# Editing a minibinder against flagellar FliJ

The target was the flagellar FliJ protein from Lachnospiraceae.

Target sequence: MRRFHFQLEKVLDYKSQILDNLVGEEAAIMAKIREKEEILAGLDKEYEDCCKILNEKQKNGMDAMSMHIYENYLDTLGFRIRNARQDLELLQRQEEIKRQQLLEVKKESTSLEKLKGRRLEEYQIGFQKQMEKEIEEYISNNRKALVRI

Starting binder sequence: SPSSEELIDEIIEANRGRAAALADYNRLMREREASGGSASPELLSEIAGAARRRARYQRRFDRALSRLMRREQ

In silico complex, binder last:
């Protein structure tokens, strides 16, 4: 009896390679998202802390030079926050696209694996039937040999 | 209607076409990136062509696989 052979095995291998690549790319995008989220959280805290300090100093009377210094720093932080949010939004859109690609490839792989499973079951049934046929033929041939005496 | 063997052959052929078109698309996208994102109209047209070929082969693949799966239910 021949070994089991799945005619679409190379197609399944290709889909598995594509899936593995997409999983890796998704993980890389998620790592970038987490990194950007940490940066943004740090910038948000710096901005918040600076606002609290400036508010307290303004209550106690603040010279124009000191106010200018704090305001310039807040402007810089605000710019960095806006840029980090834009970067994060772009990464999130890229992640969503990648996730949809993953779902599509997984659906195709599931269909091919299902087909392979049906073909393996058909093979196993055929193997059993061939074994039964060979045993029956062996018994028949041995009965003929015994009679030839 | 096509036999299971004809559907299997179509799936194999469509997969080869899809893989080749995707490879073309990826190569052209690398050329676009190398040009700083200011790609020529000719390069943009080639990218669109590769994308259309990939989509055409994807539809052929999906159709043939769906037909094979229904036949063997």
């Amino acid at each position: 009896m021949r070994r089991f052979h799945f005619q679409l095995e190379k197609v399944l291998d290709y889909k598995s390679q594509i899936l593995d690549n997409l999983v890796g790319e998704e993980a890389a995008i998620m790592a970038k998202i987490r990194e950007k989220e940490e940066i943004l959280a740090g910038l948000d805290k710096e901005y918040e802390d600076c606002c609290k300090i400036l508010n307290e100093k303004q209550k106690n009377g603040m010279d124009a030079m000191s106010m200018h210094i704090y305001e310039n720093y807040l402007d810089t932080l605000g710019f960095r926050i806006r840029n980090a949010r834009q970067d994060l939004e772009l990464l999130q859109r890229q992640e969503e696209i990648k996730r949809q690609q993953l779902l599509e490839v997984k659906k195709e792989s599931t269909s091919l694996e299902k087909l392979k499973g049906r073909r393996l079951e058909e093979y196993q049934i055929g193997f059993q039937k061939q074994m039964e046929k060979e045993i029956e033929e062996y018994i028949s041939n041995n009965r003929k040999a015994l009679v030839r005496i | 209607s096509p036999s299971s063997e004809e559907l299997i052959d179509e799936i194999i052929e469509a997969n080869r076409g899809r893989a080749a078109a995707l490879a073309d698309y990826n190569r052209l996208m690398r050329e676009r990136e190398a040009s700083g994102g200011s790609a020529s109209p000719e390069l943009l047209s080639e990218i669109a062509g590769a994308a259309r070929r990939r989509a055409r082969y994807q539809r052929r693949f999906d159709r043939a696989l769906s037909r094979l799966m229904r036949r063997e239910q």

All structures and binding changes described here were computed predictions, not laboratory measurements.

1. The first candidate made Asn15Ile, Arg18Trp and Met69Trp in the starting binder, the initial reference (the best design so far). Asn15 had touched FliJ's Val11, Arg18 had paired with its Glu108 close to its Lys15, and Met69 had rested on its Lys114 and Leu115. Predicted binding was reduced. No reliable bound arrangement emerged, so contacts could not explain why these hydrophobic replacements were a poor match.

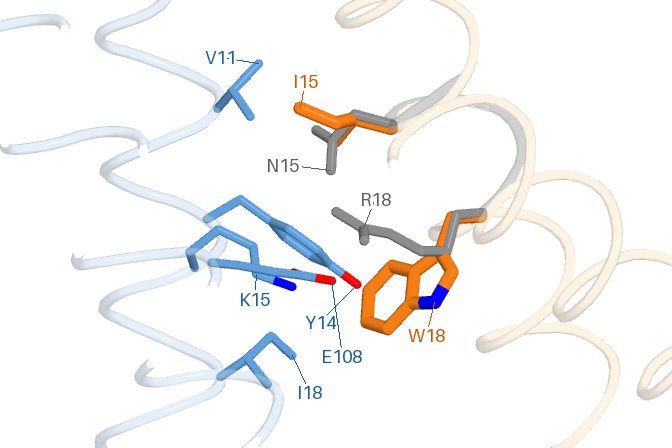
Asn15Ile and Arg18Trp overlaid on the reference pose, with old side chains gray, new ones orange, and target residues including Val11, Lys15 and Glu108 blue. The close-ups each come from a single predicted structure, whose polar contacts are dashed; only those that persist from model to model count as bonds in the text.

2. Leu68Gln, Glu72Pro and Gln73Arg altered the binder's C-terminal end. Leu68 had lain against target Leu115, Glu72 had made a salt bridge to target Arg119 and a backbone hydrogen bond with neighboring Arg118, and Gln73 had grazed Arg118. The candidate underperformed badly in silico. Its placement was uncertain, but losing a hydrophobic contact and putting proline into a helix were both plausible causes.

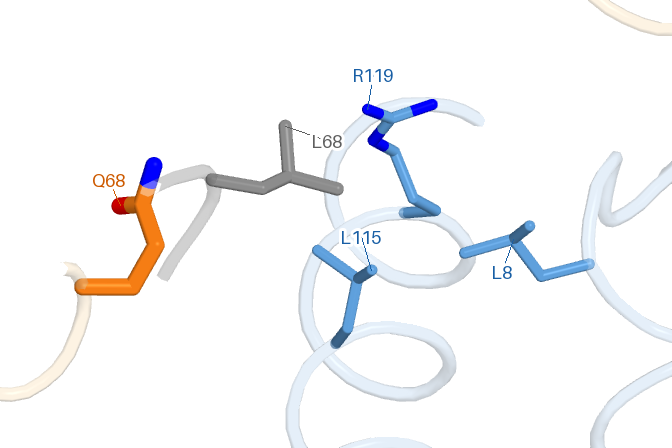
Leu68Gln overlaid on the reference pose, with target Leu8, Leu115 and Arg119.

3. Next came Arg18Glu, Ala19Met and Met29Gln, all in the binder's first helix. Arg18 had been near both Glu108 and Lys15 of FliJ, Ala19 had touched its Tyr14, and Met29 had no lasting target contact. Predicted binding improved greatly, and all three edits entered the reference. Glu18 formed a salt bridge with Lys15 and Met19 lay against Tyr14, although binder Gln58 lost a hydrogen bond to Glu108. Removing a positive charge beside the lysine probably helped, as may the larger side chain against the tyrosine ring.

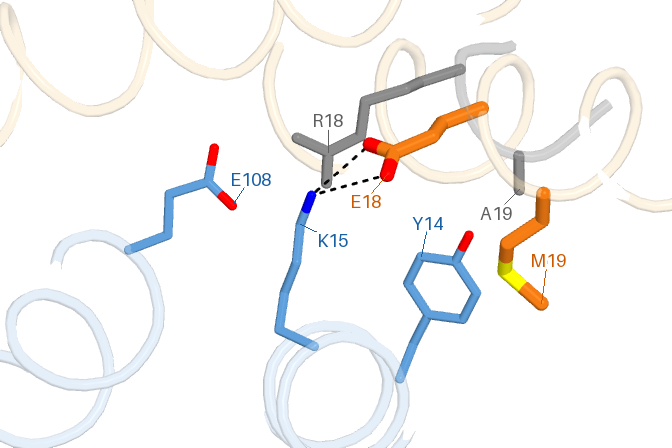
Arg18Glu and Ala19Met with target Tyr14, Lys15 and Glu108.

4. Asn15Val, Met19Tyr and Phe61Trp involved both binder helices. Asn15 had contacted target Val11, Met19 target Tyr14, and Phe61, on the second helix, the target's Val11, Lys15 and Glu108. This candidate was predicted to bind far worse. It had no dependable placement, so crowding by the larger aromatic side chains remained only a possible explanation.

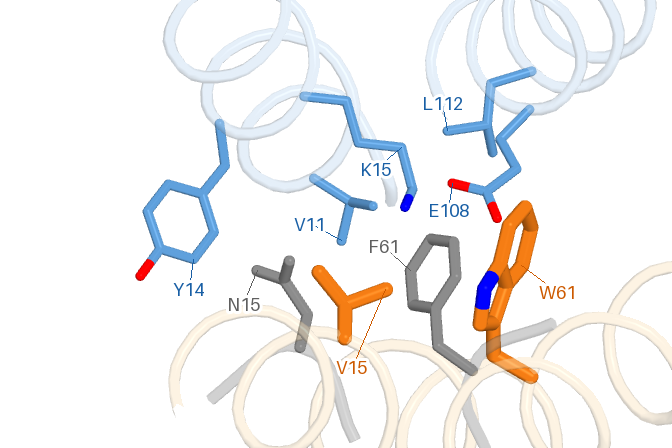
Phe61Trp and Asn15Val with target Val11, Tyr14, Lys15 and Glu108.

5. Glu18Tyr, Phe61Gln and Glu72Tyr replaced the binder's salt bridge partners for target Lys15 and Arg119, along with its ring against target Val11. Predicted binding fell sharply. Tyr18 reached FliJ's Ile18, Gln61 hydrogen-bonded to its Lys15, and Tyr72 lay across its Leu115, Arg118 and Glu122 while hydrogen-bonding to both arginines. These contacts apparently could not make up for the lost phenyl ring and charge pairs.

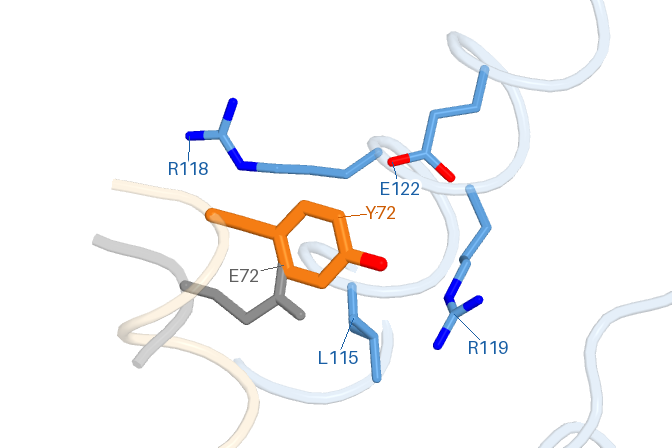
Glu72Tyr with target Leu115, Arg118, Arg119 and Glu122.

6. Ile11Leu, Ile12Phe and Leu65Met exchanged one set of hydrophobic side chains for another. Both isoleucines had pressed on target Leu8, and Leu65 on target Ser111 and Leu112. The edits were predicted to destabilize the complex severely. Those contacts survived, with Phe12 also reaching target Val11 and Met65 target Leu115, but binder Ile8 lost target Gln7 and binder Met69 lost Ser111. The new shapes may have disturbed how the helices sat together.

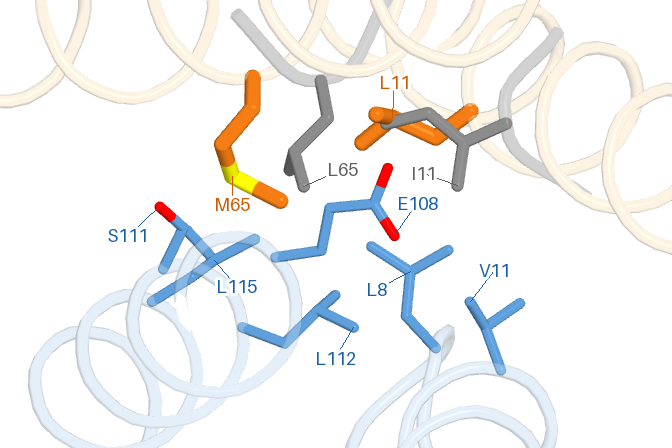
Leu65Met and Ile11Leu with target Leu8, Ser111, Leu112 and Leu115.

7. Glu18Arg and Met19Ala restored starting residues at the positions touching target Lys15 and Tyr14, while Phe61Tyr added a hydroxyl to the ring beside target Val11. In silico, the candidate fell far short of the reference. The modelled complex was unreliable, though renewed repulsion from Lys15 and a polar group in a hydrophobic contact could each have contributed.

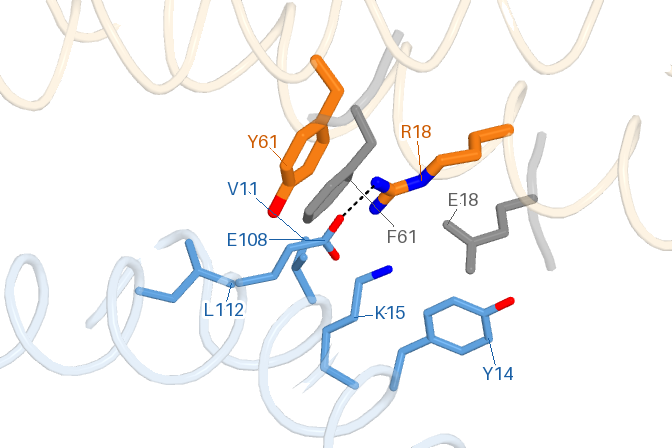
Phe61Tyr and Glu18Arg with target Val11, Lys15 and Glu108.

8. Glu31Arg and Glu33Ala changed binder residues with no consistent target contact, and Leu68Pro changed the one resting on target Leu115. Predicted binding was greatly reduced. No clear binding mode was found. Proline was the likeliest cause, since it removed the leucine side chain and cannot donate the backbone hydrogen bond that a helix normally uses.

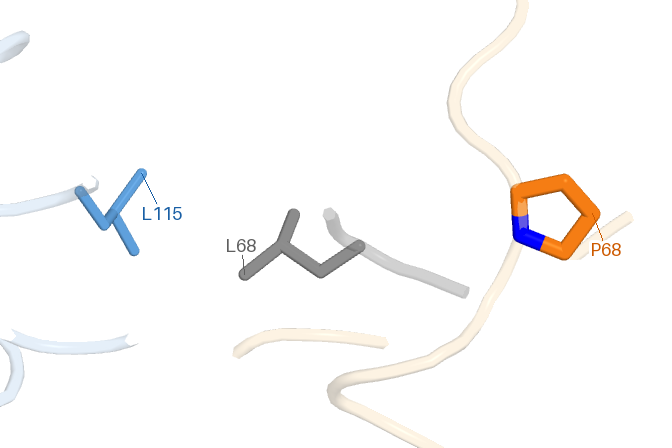
Leu68Pro overlaid on the reference pose, with target Leu115.

9. This candidate combined Glu18Tyr, Met19Val and Met69Glu. Glu18 had paired with FliJ's Lys15, Met19 had touched its Tyr14, and Met69 its Ser111 and Leu115. Predicted binding was essentially unchanged, and the reference was kept. Tyr18 and Val19 both met Tyr14, Glu69 hydrogen-bonded to Ser111, and binder Gln58 regained its bond to target Glu108. The Lys15 salt bridge therefore seemed replaceable, at least alongside these other changes.

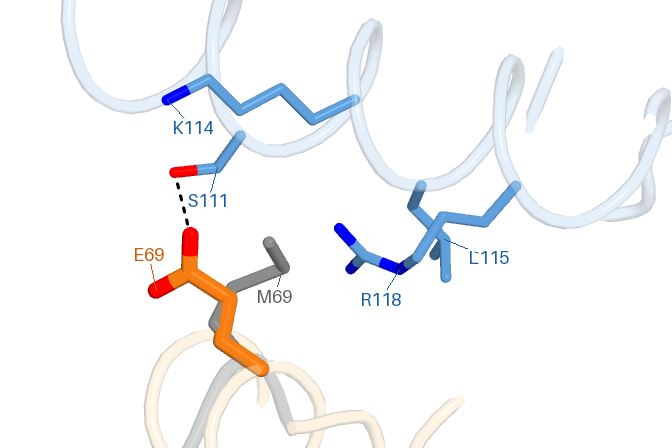
Met69Glu with target Ser111, Lys114, Leu115 and Arg118.

10. Ile11Leu, Phe61Leu and Leu65Ile reshaped the binder's hydrophobic face. Ile11 had met target Leu8, Phe61 the patch around target Val11, and Leu65 target Ser111 and Leu112. The result was predicted to bind much worse and could not be positioned with confidence. Since all three replacements were nonpolar, side chain size and branching probably mattered in addition to hydrophobicity.

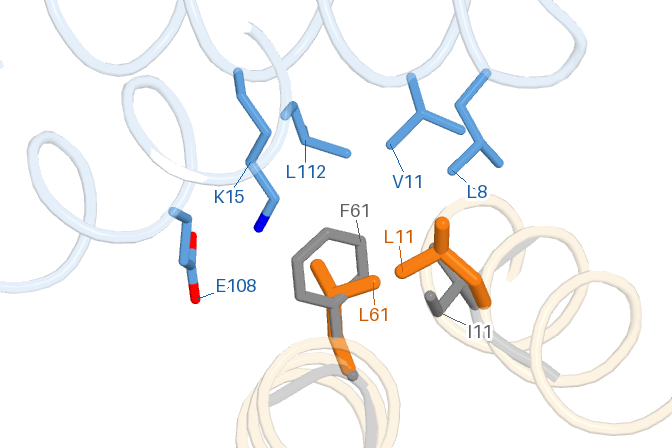
Phe61Leu and Ile11Leu overlaid on the reference pose, with target Leu8, Val11 and Leu112.

11. Asn15Gln and Phe61Glu changed two binder residues touching target Val11, and Met69Asp changed one against target Ser111 and Leu115. A large loss of predicted binding followed, with no trustworthy structure to inspect. Glutamate at position 61 would have put a negative charge beside Val11 and the target's acidic Glu108, which was likely unfavorable.

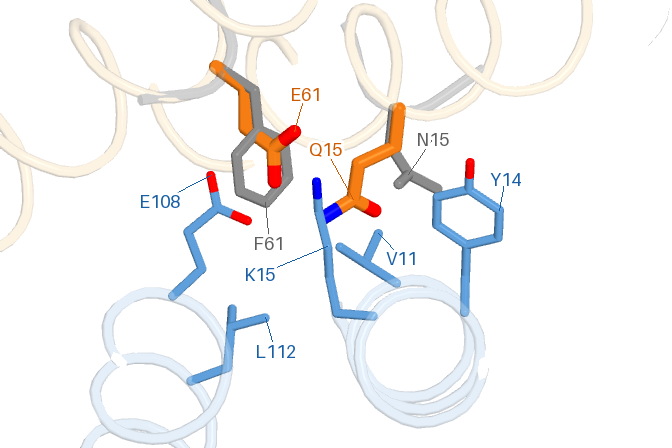
Phe61Glu and Asn15Gln overlaid on the reference pose, with target Val11, Lys15 and Glu108.

12. Glu5Thr, Asn15Met and Leu68Ser were tried together. Glu5 had hydrogen-bonded to FliJ's Gln7, Asn15 had touched its Val11, and Leu68 its Leu115. The candidate underperformed the reference by a wide margin in silico. Met15 reached both Val11 and target Tyr14, but Thr5 had no regular partner and Ser68 only brushed Leu115. Uncovering that leucine was a plausible cost, consistent with the other replacements of Leu68.

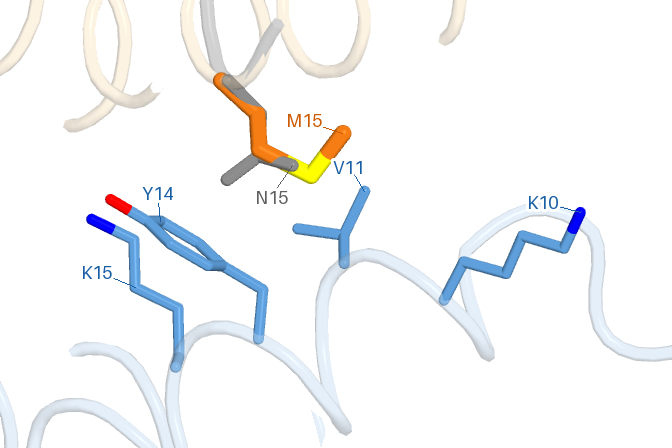
Asn15Met with target Lys10, Val11, Tyr14 and Lys15.

13. Glu5Ile, Ile11Leu and Asn15Phe edited first-helix residues that had contacted target Gln7, Leu8 and Val11, respectively. Predicted binding was reduced. Phe15 spanned Val11 and target Tyr14, and Leu11 stayed on Leu8, but the Gln7 hydrogen bond disappeared. Binder Ile8 also lost Leu8, and binder Phe61 lost target Glu108, suggesting that the new ring may have displaced existing packing.

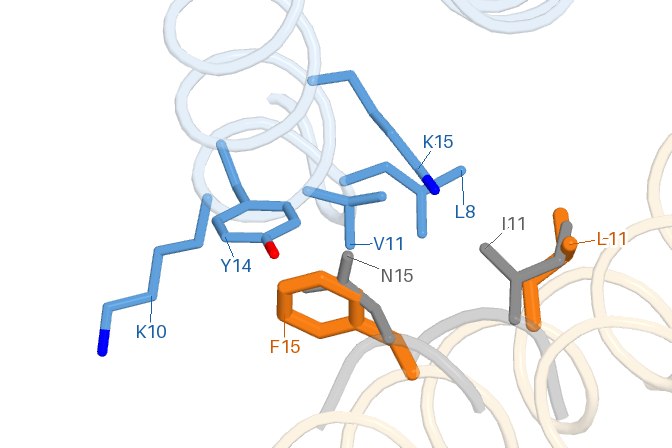
Asn15Phe and Ile11Leu with target Leu8, Val11 and Tyr14.

14. Leu22Arg, Glu42Ser and Ala55Arg came next. Leu22 had only skimmed target Tyr14 and Ile18, and the other two had no persistent contact with FliJ. The candidate outperformed the reference in silico and replaced it, carrying all three edits forward. Arg22 hydrogen-bonded to Tyr14 and lay against Ile18, while binder Gln58 engaged target Glu108 again. Arginine's long stem and polar tip probably suited this mixed patch, although indirect help from Ser42 or Arg55 could not be excluded.

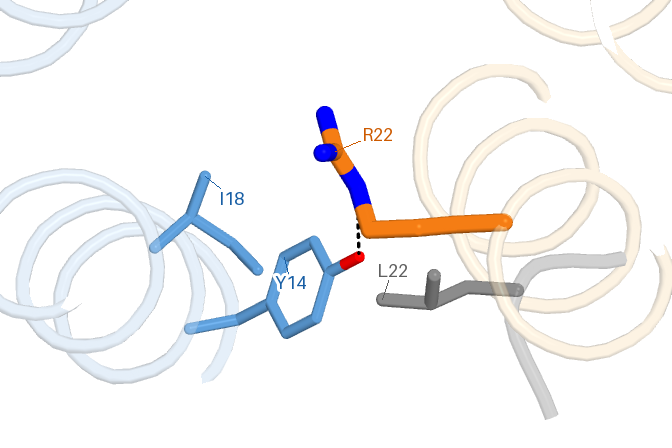
Leu22Arg with target Tyr14 and Ile18.

15. Ile12Lys, Phe61Val and Glu72Gln were spread along the interface. Ile12 had rested on target Leu8, Phe61 had covered target Val11, and Glu72 had paired with target Arg119. The combination was predicted to destabilize the complex strongly. No convincing bound structure resulted, and a charge beside Leu8, a gap left by the ring and a lost salt bridge were all possible reasons.

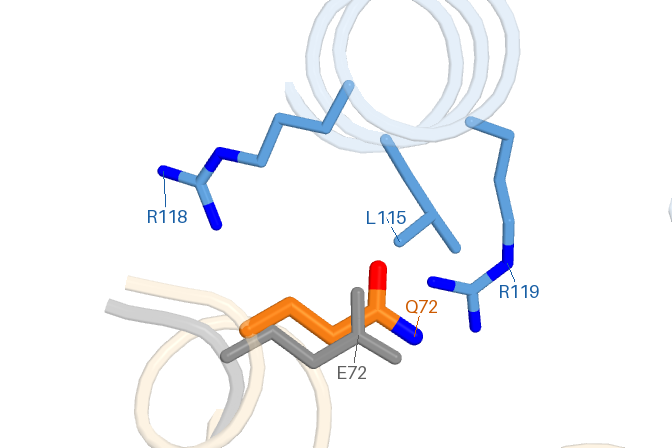
Glu72Gln overlaid on the reference pose, with target Leu115, Arg118 and Arg119.

16. Glu18Met, Phe61Tyr and Asp62Leu surrounded target Glu108. Both acidic binder residues had been close to it, with Glu18 also bridging to target Lys15, and Phe61 had touched those two residues and target Val11. Predicted binding dropped steeply. Tyr61 kept the ring's partners and Leu62 touched Glu108, but Met18 hardly reached Lys15. Any relief of repulsion was perhaps outweighed by burying a hydroxyl or losing the salt bridge without a substitute contact.

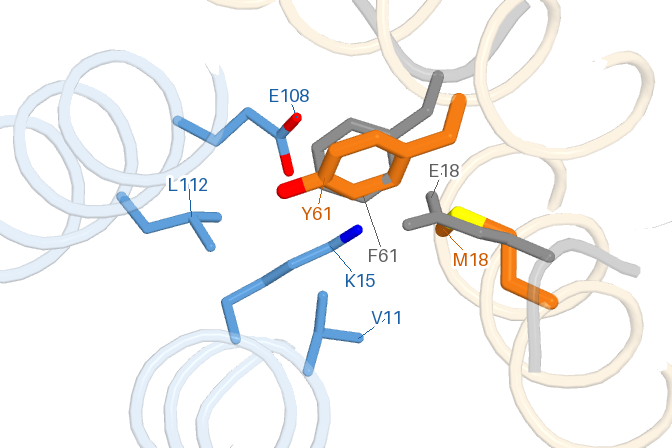
Phe61Tyr and Glu18Met with target Val11, Lys15, Glu108 and Leu112.

17. Glu6Asp, Met19Ala and Arg22Gln shortened three first-helix side chains. Glu6 had no stable target contact, Met19 and Arg22 had both engaged target Tyr14, and Arg22 had also touched target Ile18. The candidate was predicted to bind worse. Ala19 still met Tyr14, but Gln22 merely grazed it, and binder Gln58 let go of target Glu108. This supported a role for Arg22 without separating it from the other edits.

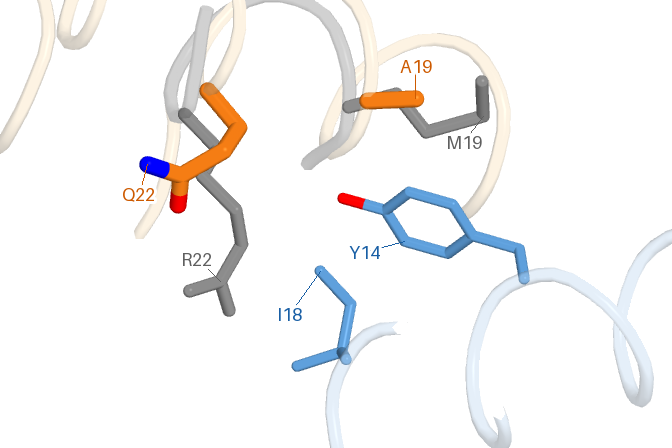
Arg22Gln and Met19Ala with target Tyr14 and Ile18.

The best design was candidate 14, carrying Arg18Glu, Ala19Met, Leu22Arg, Met29Gln, Glu42Ser and Ala55Arg. It was predicted to bind far better than the starting binder, and its interface was modelled with confidence.

Final binder sequence: SPSSEELIDEIIEANRGEMAARADYNRLQREREASGGSASPSLLSEIAGAARRRRRYQRRFDRALSRLMRREQ

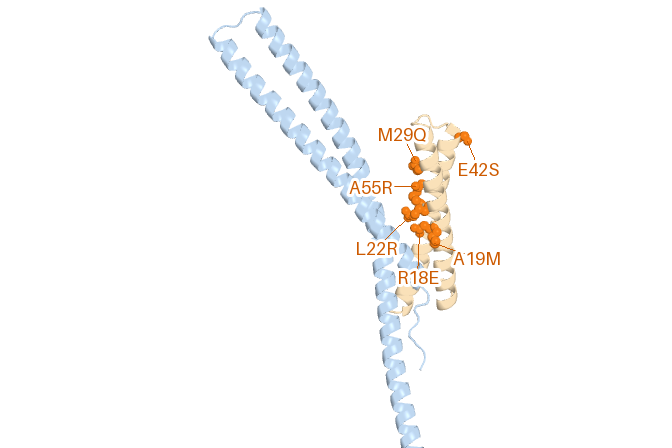
The final complex, with the target pale blue, the binder pale orange and side chains that differ from the start as orange spheres.

The predictions favored a closely fitted, mostly hydrophobic face across both binder helices. Ile8, Ile11 and Ile12 gathered around target Leu8, Phe61 covered target Val11, Leu65 met target Leu112, and Leu68 and Met69 met target Leu115. Every candidate that replaced Phe61, Leu68 or the small, polar Asn15 lost predicted binding, although each also carried other edits.

Around that face, the predictions favored glutamate over arginine at binder position 18 near target Lys15, a hydrophobic residue such as methionine at 19 against target Tyr14, arginine at 22 reaching Tyr14 and target Ile18, and glutamate at 72 opposite target Arg119. Positions 18, 19 and 69 allowed some variation. The predictions argued against proline in the second helix, charges in place of Ile12 or Phe61, and reshaping the central hydrophobic side chains, even when the swap looked conservative or added contacts.